# Designing a minibinder for the helical face of coiled-coil domain-containing protein 134

The chemical problem at this site is that leucines and other greasy side chains lie interleaved with glutamates, histidines and basic residues. A binder has to cover the former without stranding the latter away from water. The target is coiled-coil domain-containing protein 134 from Schistocephalus solidus, possibly just one domain of it, and the binder has 66 residues in three helices. Every structure and outcome here is computed, and none rests on a binding experiment.

Target sequence: MTNLSKCCFTCFILLQLLLPSCTQVNTLKYNQAMYKAKREEHFVHLMEIAQLDDTTTMIELVTRLIVQLLELLNLHRSALLKATLARPDMAPNDVGAAEAYAMVVENCPFLADLILRFPDSAREVLAPHRSQYNELIAWAFEFTRQSKFPSETDLKLLTLAEQELNLIPRPNTYVNPFADATKHRQLAELREFERRHGKQELRSKLRRPRLTPRTEL

Starting binder: MSLTEEVLEAAKEALRSGNFFDKLIPLMIALAKSKGLTPEELDEAFKEMFDIYKEYVERRRDDDDD

Co-folded model of the target and the binder:
């Protein structure tokens, strides 16, 4: 019943609106503590997304989130390019440039996480505007890399995401560290599609061998 | 106006005030968990929240440019 779900949603949203915003208004300059705190917050978000029961809702959320992160990166790139000295290795003191700097630097590892965990969704988002998005990602990831805020793990995530999207060459040893999770989501999407479109659609999909052999069914 | 529409309008007003930009991603996750919206309604809500954030950021930057 949608009314019961909407009542629970209403209570949750009202609680979120009543909670005070926690901001770092007294911080003079963007720093490692702020970066690390945001990385931990994004990890919580990734776990909450992974726990969603409904795969269709999960994919819709992730797809929209990737679009919004790309638009966010483009919005703040514009501000950084307008700043006289937008250097990635030096967090600016100017309030407008400092915000844009933080948003680019802290959200690139989050975008890389989403690309690696949901590569089909990422490719779907990129496809209509591939040249523009490829250029934006390449700029943003390099800016973030040069900022020196990313950990070694974060740097690896950026590189793996670029390799997943074929923005840079993959080595022969390339492995997406979330490959098993990706396969599970692909199978769940197939099962959902089959439920929606009936046996005729199912039969056409089942004519192909499985991607992985199974000995236990 | 339905309860869901009233909550969405309150969320938009909070975002316009600037107090909730740090919570935009958690709001998107909360909307997804609600299951009270169709996929189209969910997508429109996400787009509206980001558009409000974008307008706030652009307006603030236009004021700073003056």
């Amino acid at each position: 019943m949608t009314n019961l779900s909407k009542c629970c949603f209403t209570c949750f949203i009202l609680l979120q609106l009543l909670l005070p915003s926690c901001t770092q208004v007294n911080t003079l300059k963007y720093n490692q503590a702020m970066y690390k705190a945001k990385r931990e917050e994004h990890f919580v978000h990734l776990m909450e997304i992974a726990q969603l029961d409904d795969t269709t809702t999960m994919i819709e959320l992730v797809t929209r989130l990737i679009v919004q992160l790309l638009e966010l990166l483009n919005l703040h790139r514009s501000a950084l390019l307008k700043a006289t000295l937008a250097r990635p290795d030096m967090a600016p003191n100017d309030v407008g440039a400092a915000e844009a700097y933080a948003m680019v630097v802290e959200n690139c590892p989050f975008l890389a996480d989403l690309i690696l965990r949901f590569p089909d969704s990422a490719r779907e988002v990129l496809a209509p505007h591939r040249s523009q998005y490829n250029e934006l990602i390449a700029w943003a990831f390099e800016f973030t890399r040069q900022s020196k805020f990313p950990s070694e793990t974060d740097l690896k995530l950026l590189t793996l995401a670029e390799q997943e999207l074929n923005l840079i060459p993959r080595p022969n040893t390339y492995v997406n560290p979330f490959a098993d999770a990706t396969k599970h989501r692909q199978l769940a999407e197939l099962r959902e599609f089959e439920r929606r479109h009936g046996k005729q659609e199912l039969r056409s999909k089942l004519r192909r061998p499985r991607l992985t052999p199974r000995t236990e069914l | 106006m339905s309860l869901t529409e009233e909550v969405l309008e309150a969320a938009k007003e909070a975002l316009r005030s600037g107090n909730f930009f740090d919570k935009l991603i958690p709001l998107m996750i909360a909307l997804a968990k609600s299951k009270g919206l169709t996929p189209e309604e969910l997508d429109e809500a996400f787009k509206e929240m980001f558009d409000i954030y974008k307008e706030y950021v652009e307006r603030r930057r236009d004021d700073d440019d003056d």

Each mutant is built on, and compared with, the best design so far, called the working design. Replaced residues belong to the binder, and the partners they touch belong to the target.

## The binder's second helix

Ala30Glu replaces a small residue resting against the target's Phe12. The prediction is essentially unchanged, so the working design stays. Glu30 finds no lasting partner, which suggests that the alanine contact matters little.

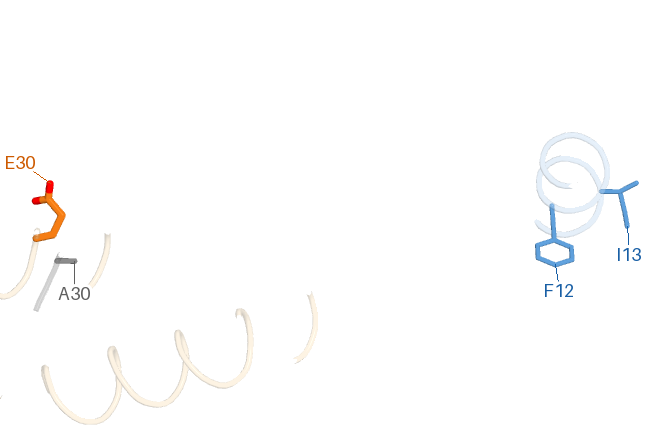
Ala30Glu near Phe12 and Ile13, with the old side chain gray, the new one orange and target residues blue. In every panel, a dashed line is a polar contact in that particular model; the text follows the consensus of the predictions, so the two can differ.

Met28Lys changes a side chain nestled among Leu61, Arg64, Leu65 and Gln68. The mutant is inferior by the score. Lys28 only hydrogen-bonds to Gln68, and the salt bridge from the binder's Lys35 to the target's Asp53 disappears. A positive charge probably makes a poor substitute for methionine beside leucines and an arginine.

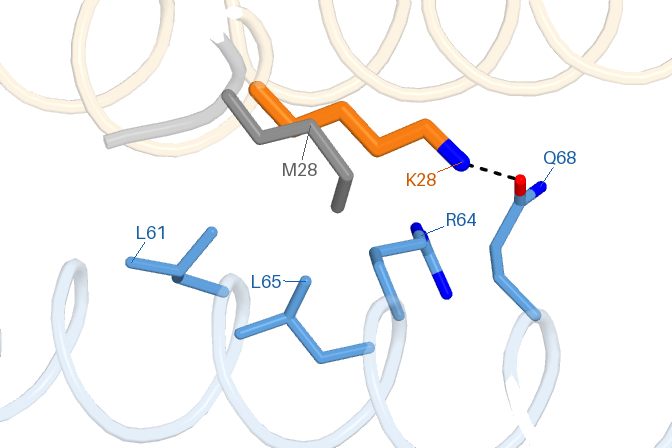
Met28Lys with Leu61, Arg64, Leu65 and Gln68.

Ile25Gly, Ile29Lys and Lys47Ile come together. Ile25 lies against His45 and Phe110, Ile29 meets His45, Glu48 and Ile49, and Lys47 grazes Gln68. This mutant comes out far behind in the prediction, and no reliable binding arrangement emerges. Losing both isoleucines plausibly strips away hydrophobic support, though no single replacement can be blamed.

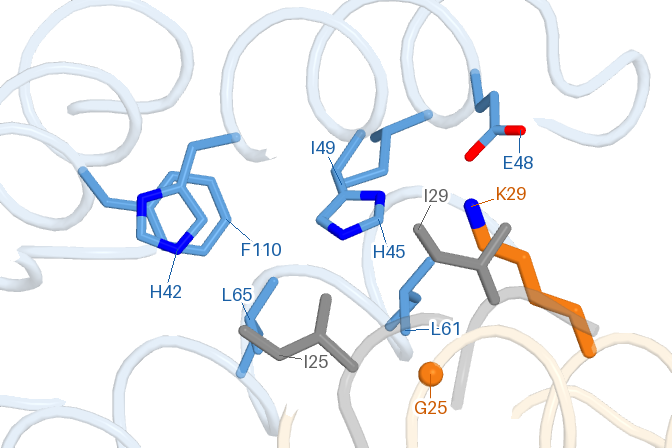
Ile25Gly and Ile29Lys, laid onto the working design's pose, near His45, Glu48, Ile49 and Phe110.

## The target helix from Thr56 to His76

Phe50Leu removes a ring in the binder's third helix that contacts Gln68, Glu71 and Leu72. It is predicted to destabilize the complex greatly. Leu50 reaches the same partners, although the binder's Arg61 loses its hydrogen bond to the target's His76. The contacts alone hardly explain so large a drop, but a broad, flat ring may cover this surface better than a branched chain.

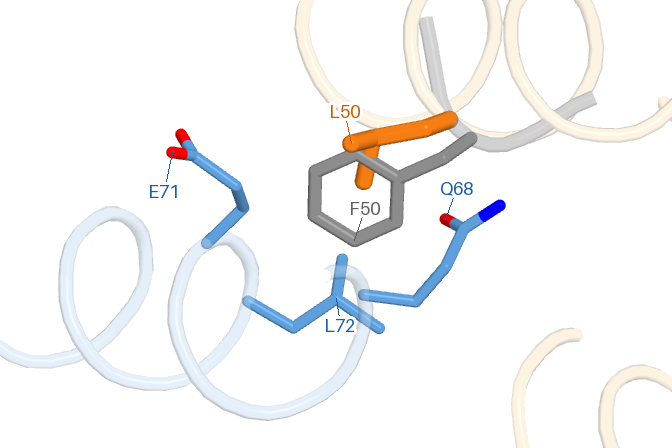
Phe50Leu with Gln68, Glu71 and Leu72.

Pro39Met alters a third-helix residue that only brushes Glu60. The two designs finish about level, and proline stays. Met39 reaches Thr56, Thr57 and Glu60, but contacts with the target's Phe12 and Leu17 vanish elsewhere, perhaps cancelling any benefit.

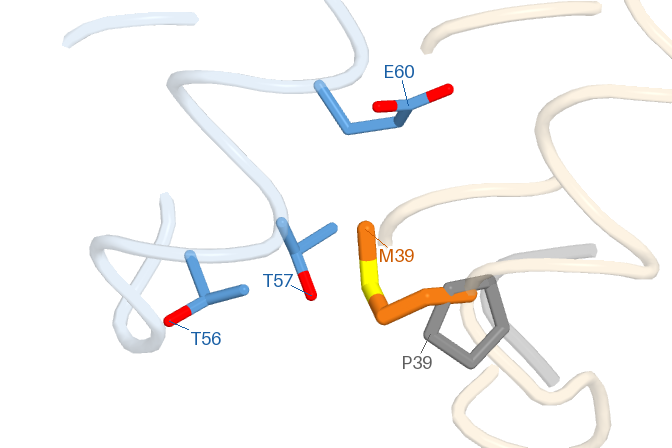
Pro39Met with Thr56, Thr57 and Glu60.

Another mutant combines Ala11Ile, Met28Arg and Val57Met. Ala11 skims Leu17, Met28 occupies its patch around Leu61 and Leu65, and Val57 touches Leu75. The combination underperforms badly in silico, and the binder shifts. Ile11 has no steady partner, Met57 touches Leu75 and His76, and Arg28 keeps the leucines while hydrogen-bonding to Gln68. Charge at position 28 is again a suspect, though it is not isolated here.

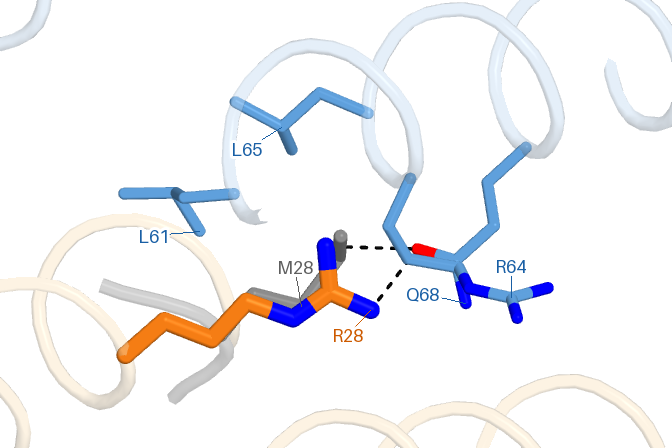
Met28Arg with Leu61, Arg64, Leu65 and Gln68.

## Around the target's N-terminal segment

Leu27Ile moves the branch point of a second-helix side chain that touches Ile13. The replacement is expected to enhance affinity and enters the working design. Ile27 contacts Leu17 instead. The binder's Phe21 gains the target's Leu72, and the binder's Lys23 hydrogen-bonds to the target backbone at Gln16 and Leu19. The benefit may come from neighbors settling differently.

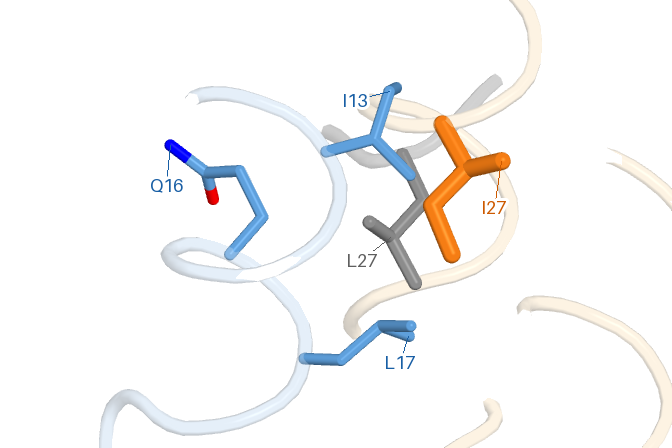
Leu27Ile with Ile13, Gln16 and Leu17.

Phe20Asp changes a loop residue that now has no consistent target contact. The mutant is superior by the score and is carried forward. Asp20 merely grazes Met103, and the new Lys23 hydrogen bonds go. However, the binder's Phe21 and Asp22 gain contacts with the target's Leu69 and Lys38, respectively. An acid probably suits this spot near a lysine better than an idle ring does.

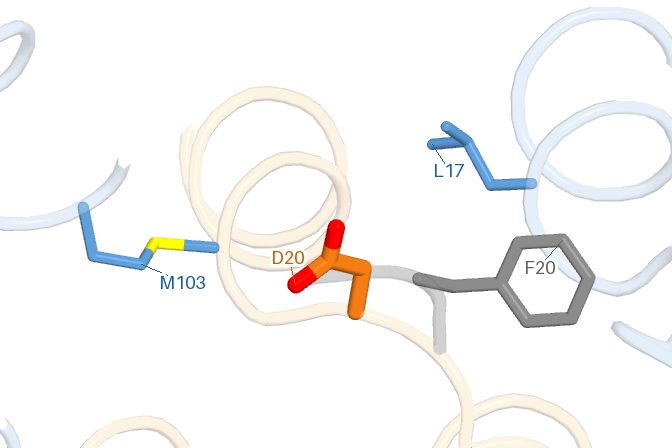
Phe20Asp with Leu17 and Met103.

Ala30Glu returns in this new background, where Ala30 has no regular partner. Again it makes no appreciable difference in silico and is left out. Glu30 also stays unpaired, as one would expect of a peripheral position.

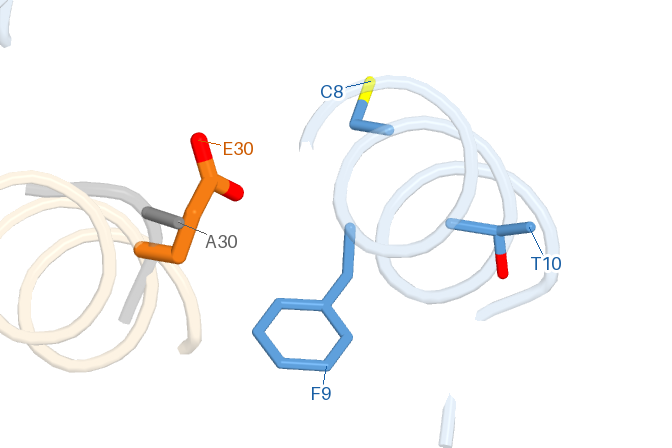
Ala30Glu with Cys8, Phe9 and Thr10.

## The binder's third helix and its neighbors

Phe50Ile puts a beta-branched residue in place of the ring lying across Gln68, Glu71 and Leu72. It is expected to reduce affinity sharply. Ile50 retains only Gln68, and a new salt bridge from the binder's Lys54 to the target's Glu71 does not compensate. Hydrophobicity without the ring's reach seems insufficient.

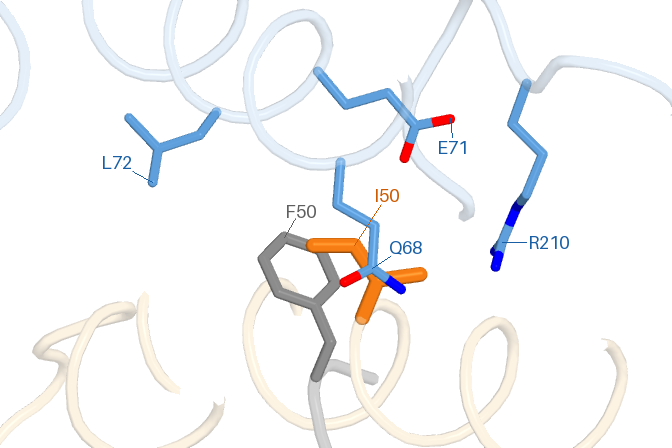
Phe50Ile with Gln68, Glu71, Leu72 and Arg210.

Ala32Lys, Phe50Met and Tyr53Leu are made together. Ala32 touches Leu52, Phe50 has its usual partners, and Tyr53 rests on Leu72 while hydrogen-bonding to His76. The mutant is far inferior by the score. Lys32 contacts Thr57 and pairs with Glu60, Met50 keeps Gln68 and Glu71, and Leu53 only brushes Leu75. Both aromatic contacts with Leu72 are gone, a likely cost, though the three effects cannot be separated.

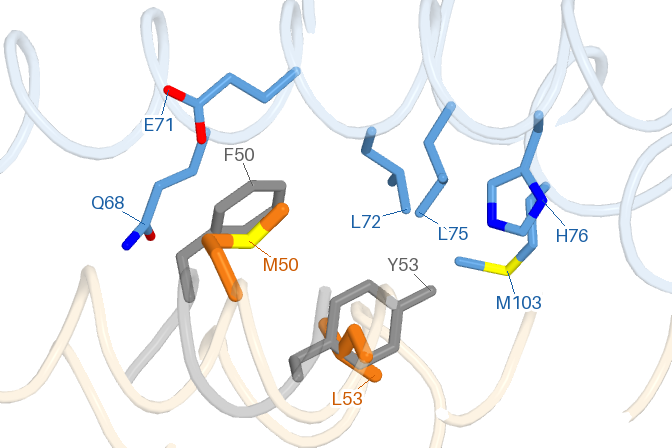
Phe50Met and Tyr53Leu with Gln68, Glu71, Leu72, Leu75, His76 and Met103.

Next come Ala14Leu, Phe46Tyr and Phe50Leu. Ala14 has no settled partner, Phe46 contacts Leu61, Arg64, Leu65 and Gln68, and Phe50 spans Gln68, Glu71 and Leu72. The set is predicted to destabilize the complex severely, leaving no trustworthy model of the contacts. Phe50Leu was costly alone and could account for this, so little can be said about the other two.

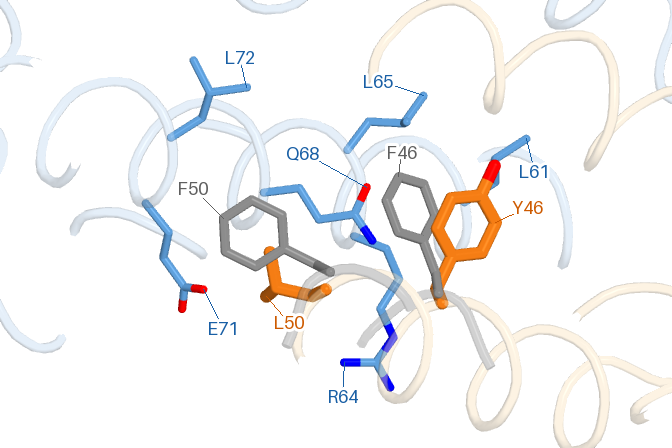
Phe46Tyr and Phe50Leu with Leu61, Arg64, Leu65, Gln68, Glu71 and Leu72.

Arg60Lys shortens a side chain that forms a salt bridge with Glu99. Predicted affinity holds roughly steady, and arginine is retained. Lys60 makes only glancing contact with Glu99, so the bridge probably contributes little, as is common for ion pairs exposed to water.

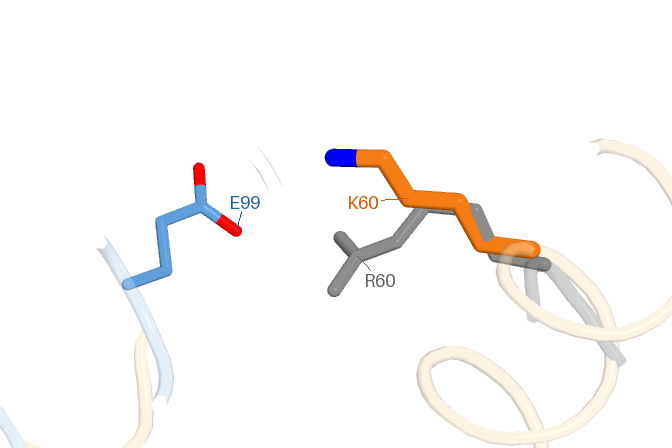
Arg60Lys with Glu99.

## From the target's Glu48 to Gln68

Lys33Phe replaces a second-helix lysine that is paired with Glu48. It underperforms by a wide margin in silico, and the binder cannot be placed with confidence. Losing the charge pair, crowding the interface with a rigid ring, or both could be responsible.

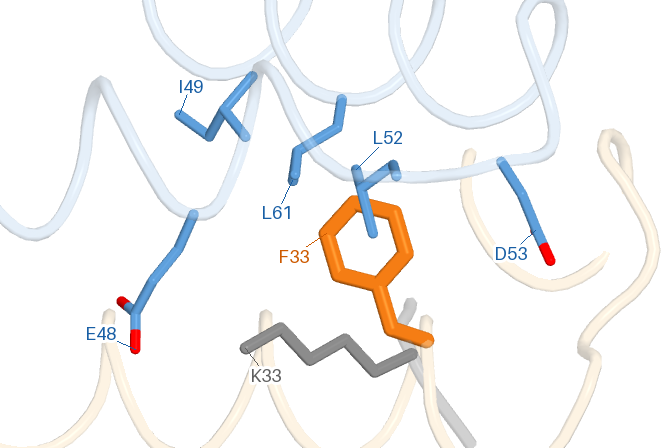
Lys33Phe, laid onto the working design's pose, with Glu48, Ile49, Leu52, Asp53 and Leu61.

Thr4Lys, Pro39Leu and Phe46Leu arrive as a group. Thr4 has no stable contact, Pro39 now meets Thr56, Thr57 and Glu60, and Phe46 lies against Leu61, Arg64, Leu65 and Gln68. The mutant comes out ahead in the prediction, and all three replacements join the working design. Lys4 remains unpaired and Leu39 keeps proline's partners. Leu46 contacts Leu61 and Arg64, with a backbone hydrogen bond to Gln68. The contacts offer no clear explanation, and no replacement can take the credit alone.

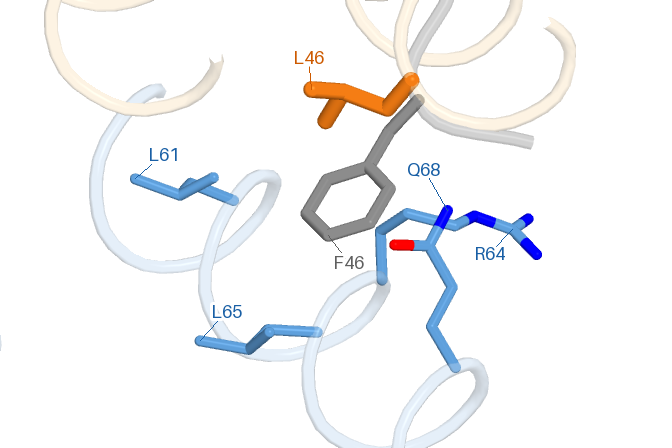
Phe46Leu with Leu61, Arg64, Leu65 and Gln68.

## The polar patch at Lys38 and the surface around Leu72

Asp20Tyr, Pro26Lys and Asp64Glu are tested together. Asp20 by now forms a salt bridge with Lys38, Pro26 sits against His45, and the binder's Asp64 skims Gly96. The trio is expected to reduce affinity greatly, and the binder moves. Tyr20 hydrogen-bonds to Gln68 and touches Leu72, while Lys26 stays on His45. Glu64 bonds to the Gly96 backbone but approaches the like charge of Asp94. The binder's Asp22 also loses its hydrogen bond to the target's His42, so disruption of this polar patch is one possible cause.

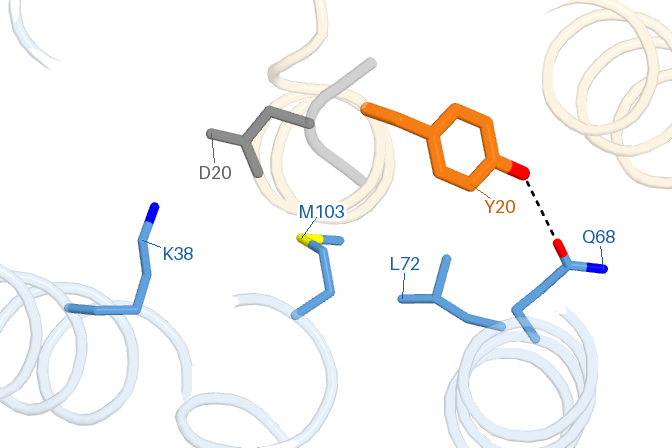
Asp20Tyr with Lys38, Gln68, Leu72 and Met103.

Asp22Ser removes a charge that pairs with Lys38, hydrogen-bonds to His42 and His45, and sits close to Glu41. The mutant is about equal by the score and is not adopted. Ser22 still touches Lys38 and bonds to His42. Relief from repulsion by Glu41 may offset the lost salt bridge.

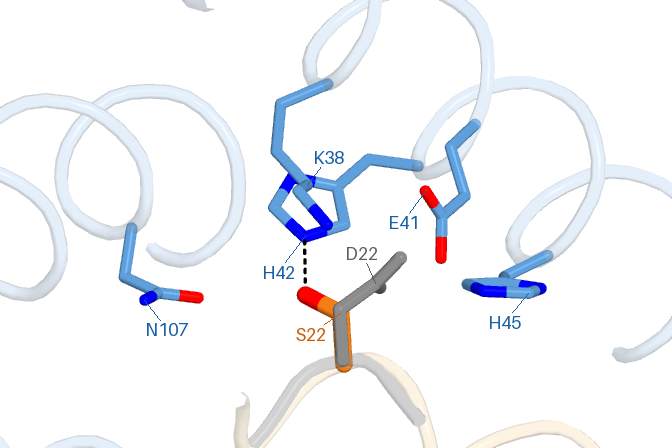
Asp22Ser with Lys38, Glu41, His42, His45 and Asn107.

Phe50Gln substitutes a polar amide for the ring on Gln68, Glu71 and Leu72. This mutant falls far behind in the prediction. The binder shifts, and Gln50 touches Gln68 and hydrogen-bonds to the Arg64 backbone, leaving Glu71 and Leu72. As with the aliphatic replacements, the missing aromatic surface is the likely problem.

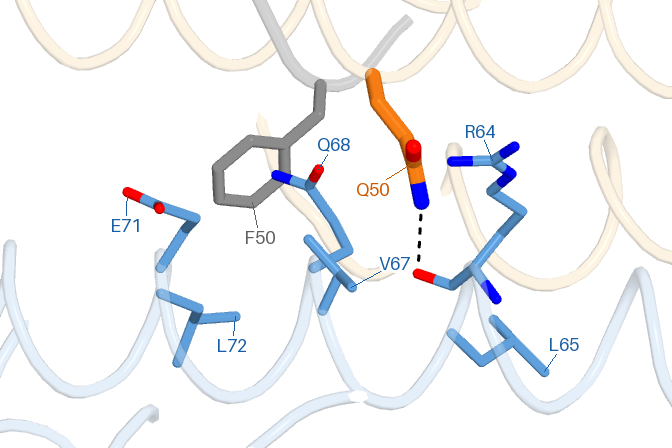
Phe50Gln with Arg64, Leu65, Val67, Gln68, Glu71 and Leu72.

## What this target wants

The best design overall carries Thr4Lys, Phe20Asp, Leu27Ile, Pro39Leu and Phe46Leu. It is far superior to the starting binder by the score, and its interface is predicted with confidence.

Final binder: MSLKEEVLEAAKEALRSGNDFDKLIPIMIALAKSKGLTLEELDEALKEMFDIYKEYVERRRDDDDD

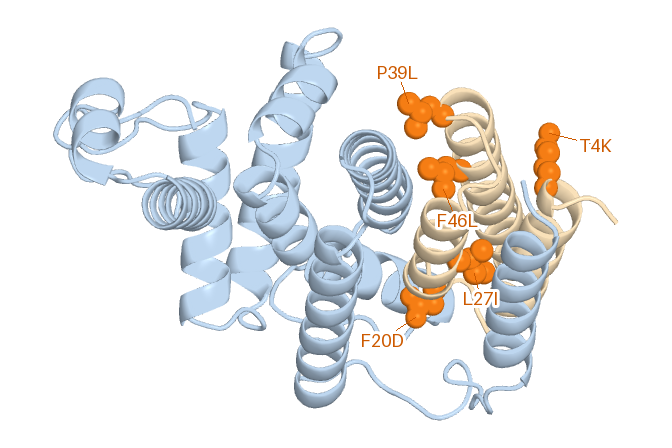
The final complex, with the target pale blue, the binder pale orange and side chains that differ from the start as orange spheres.

The predictions favor a hydrophobic core supplied by the binder's second and third helices. The clearest preference is for phenylalanine at position 50, against the target's Gln68, Glu71 and Leu72. Nearby, the binder's Phe21 covers the target's Leu65, Leu69 and Leu72, and the binder's Tyr53 adds a ring and a hydrogen bond to the target's His76. Binder positions 28 and 46 suit nonpolar side chains against the target's Leu61. The binder's Ile25 and Ile29 flank the target's His45, though they are only tested jointly, and isoleucine is preferred to leucine at binder position 27.

Around this core, the predictions favor an acid at binder position 20, near the target's Lys38, and lysine over phenylalanine at 33. Binder positions 22, 30, 39 and 60 tolerate the alternatives tried. The modelled complexes argue against positive charge at 28, a bulky ring at 33 and, above all, an aliphatic or amide side chain at 50.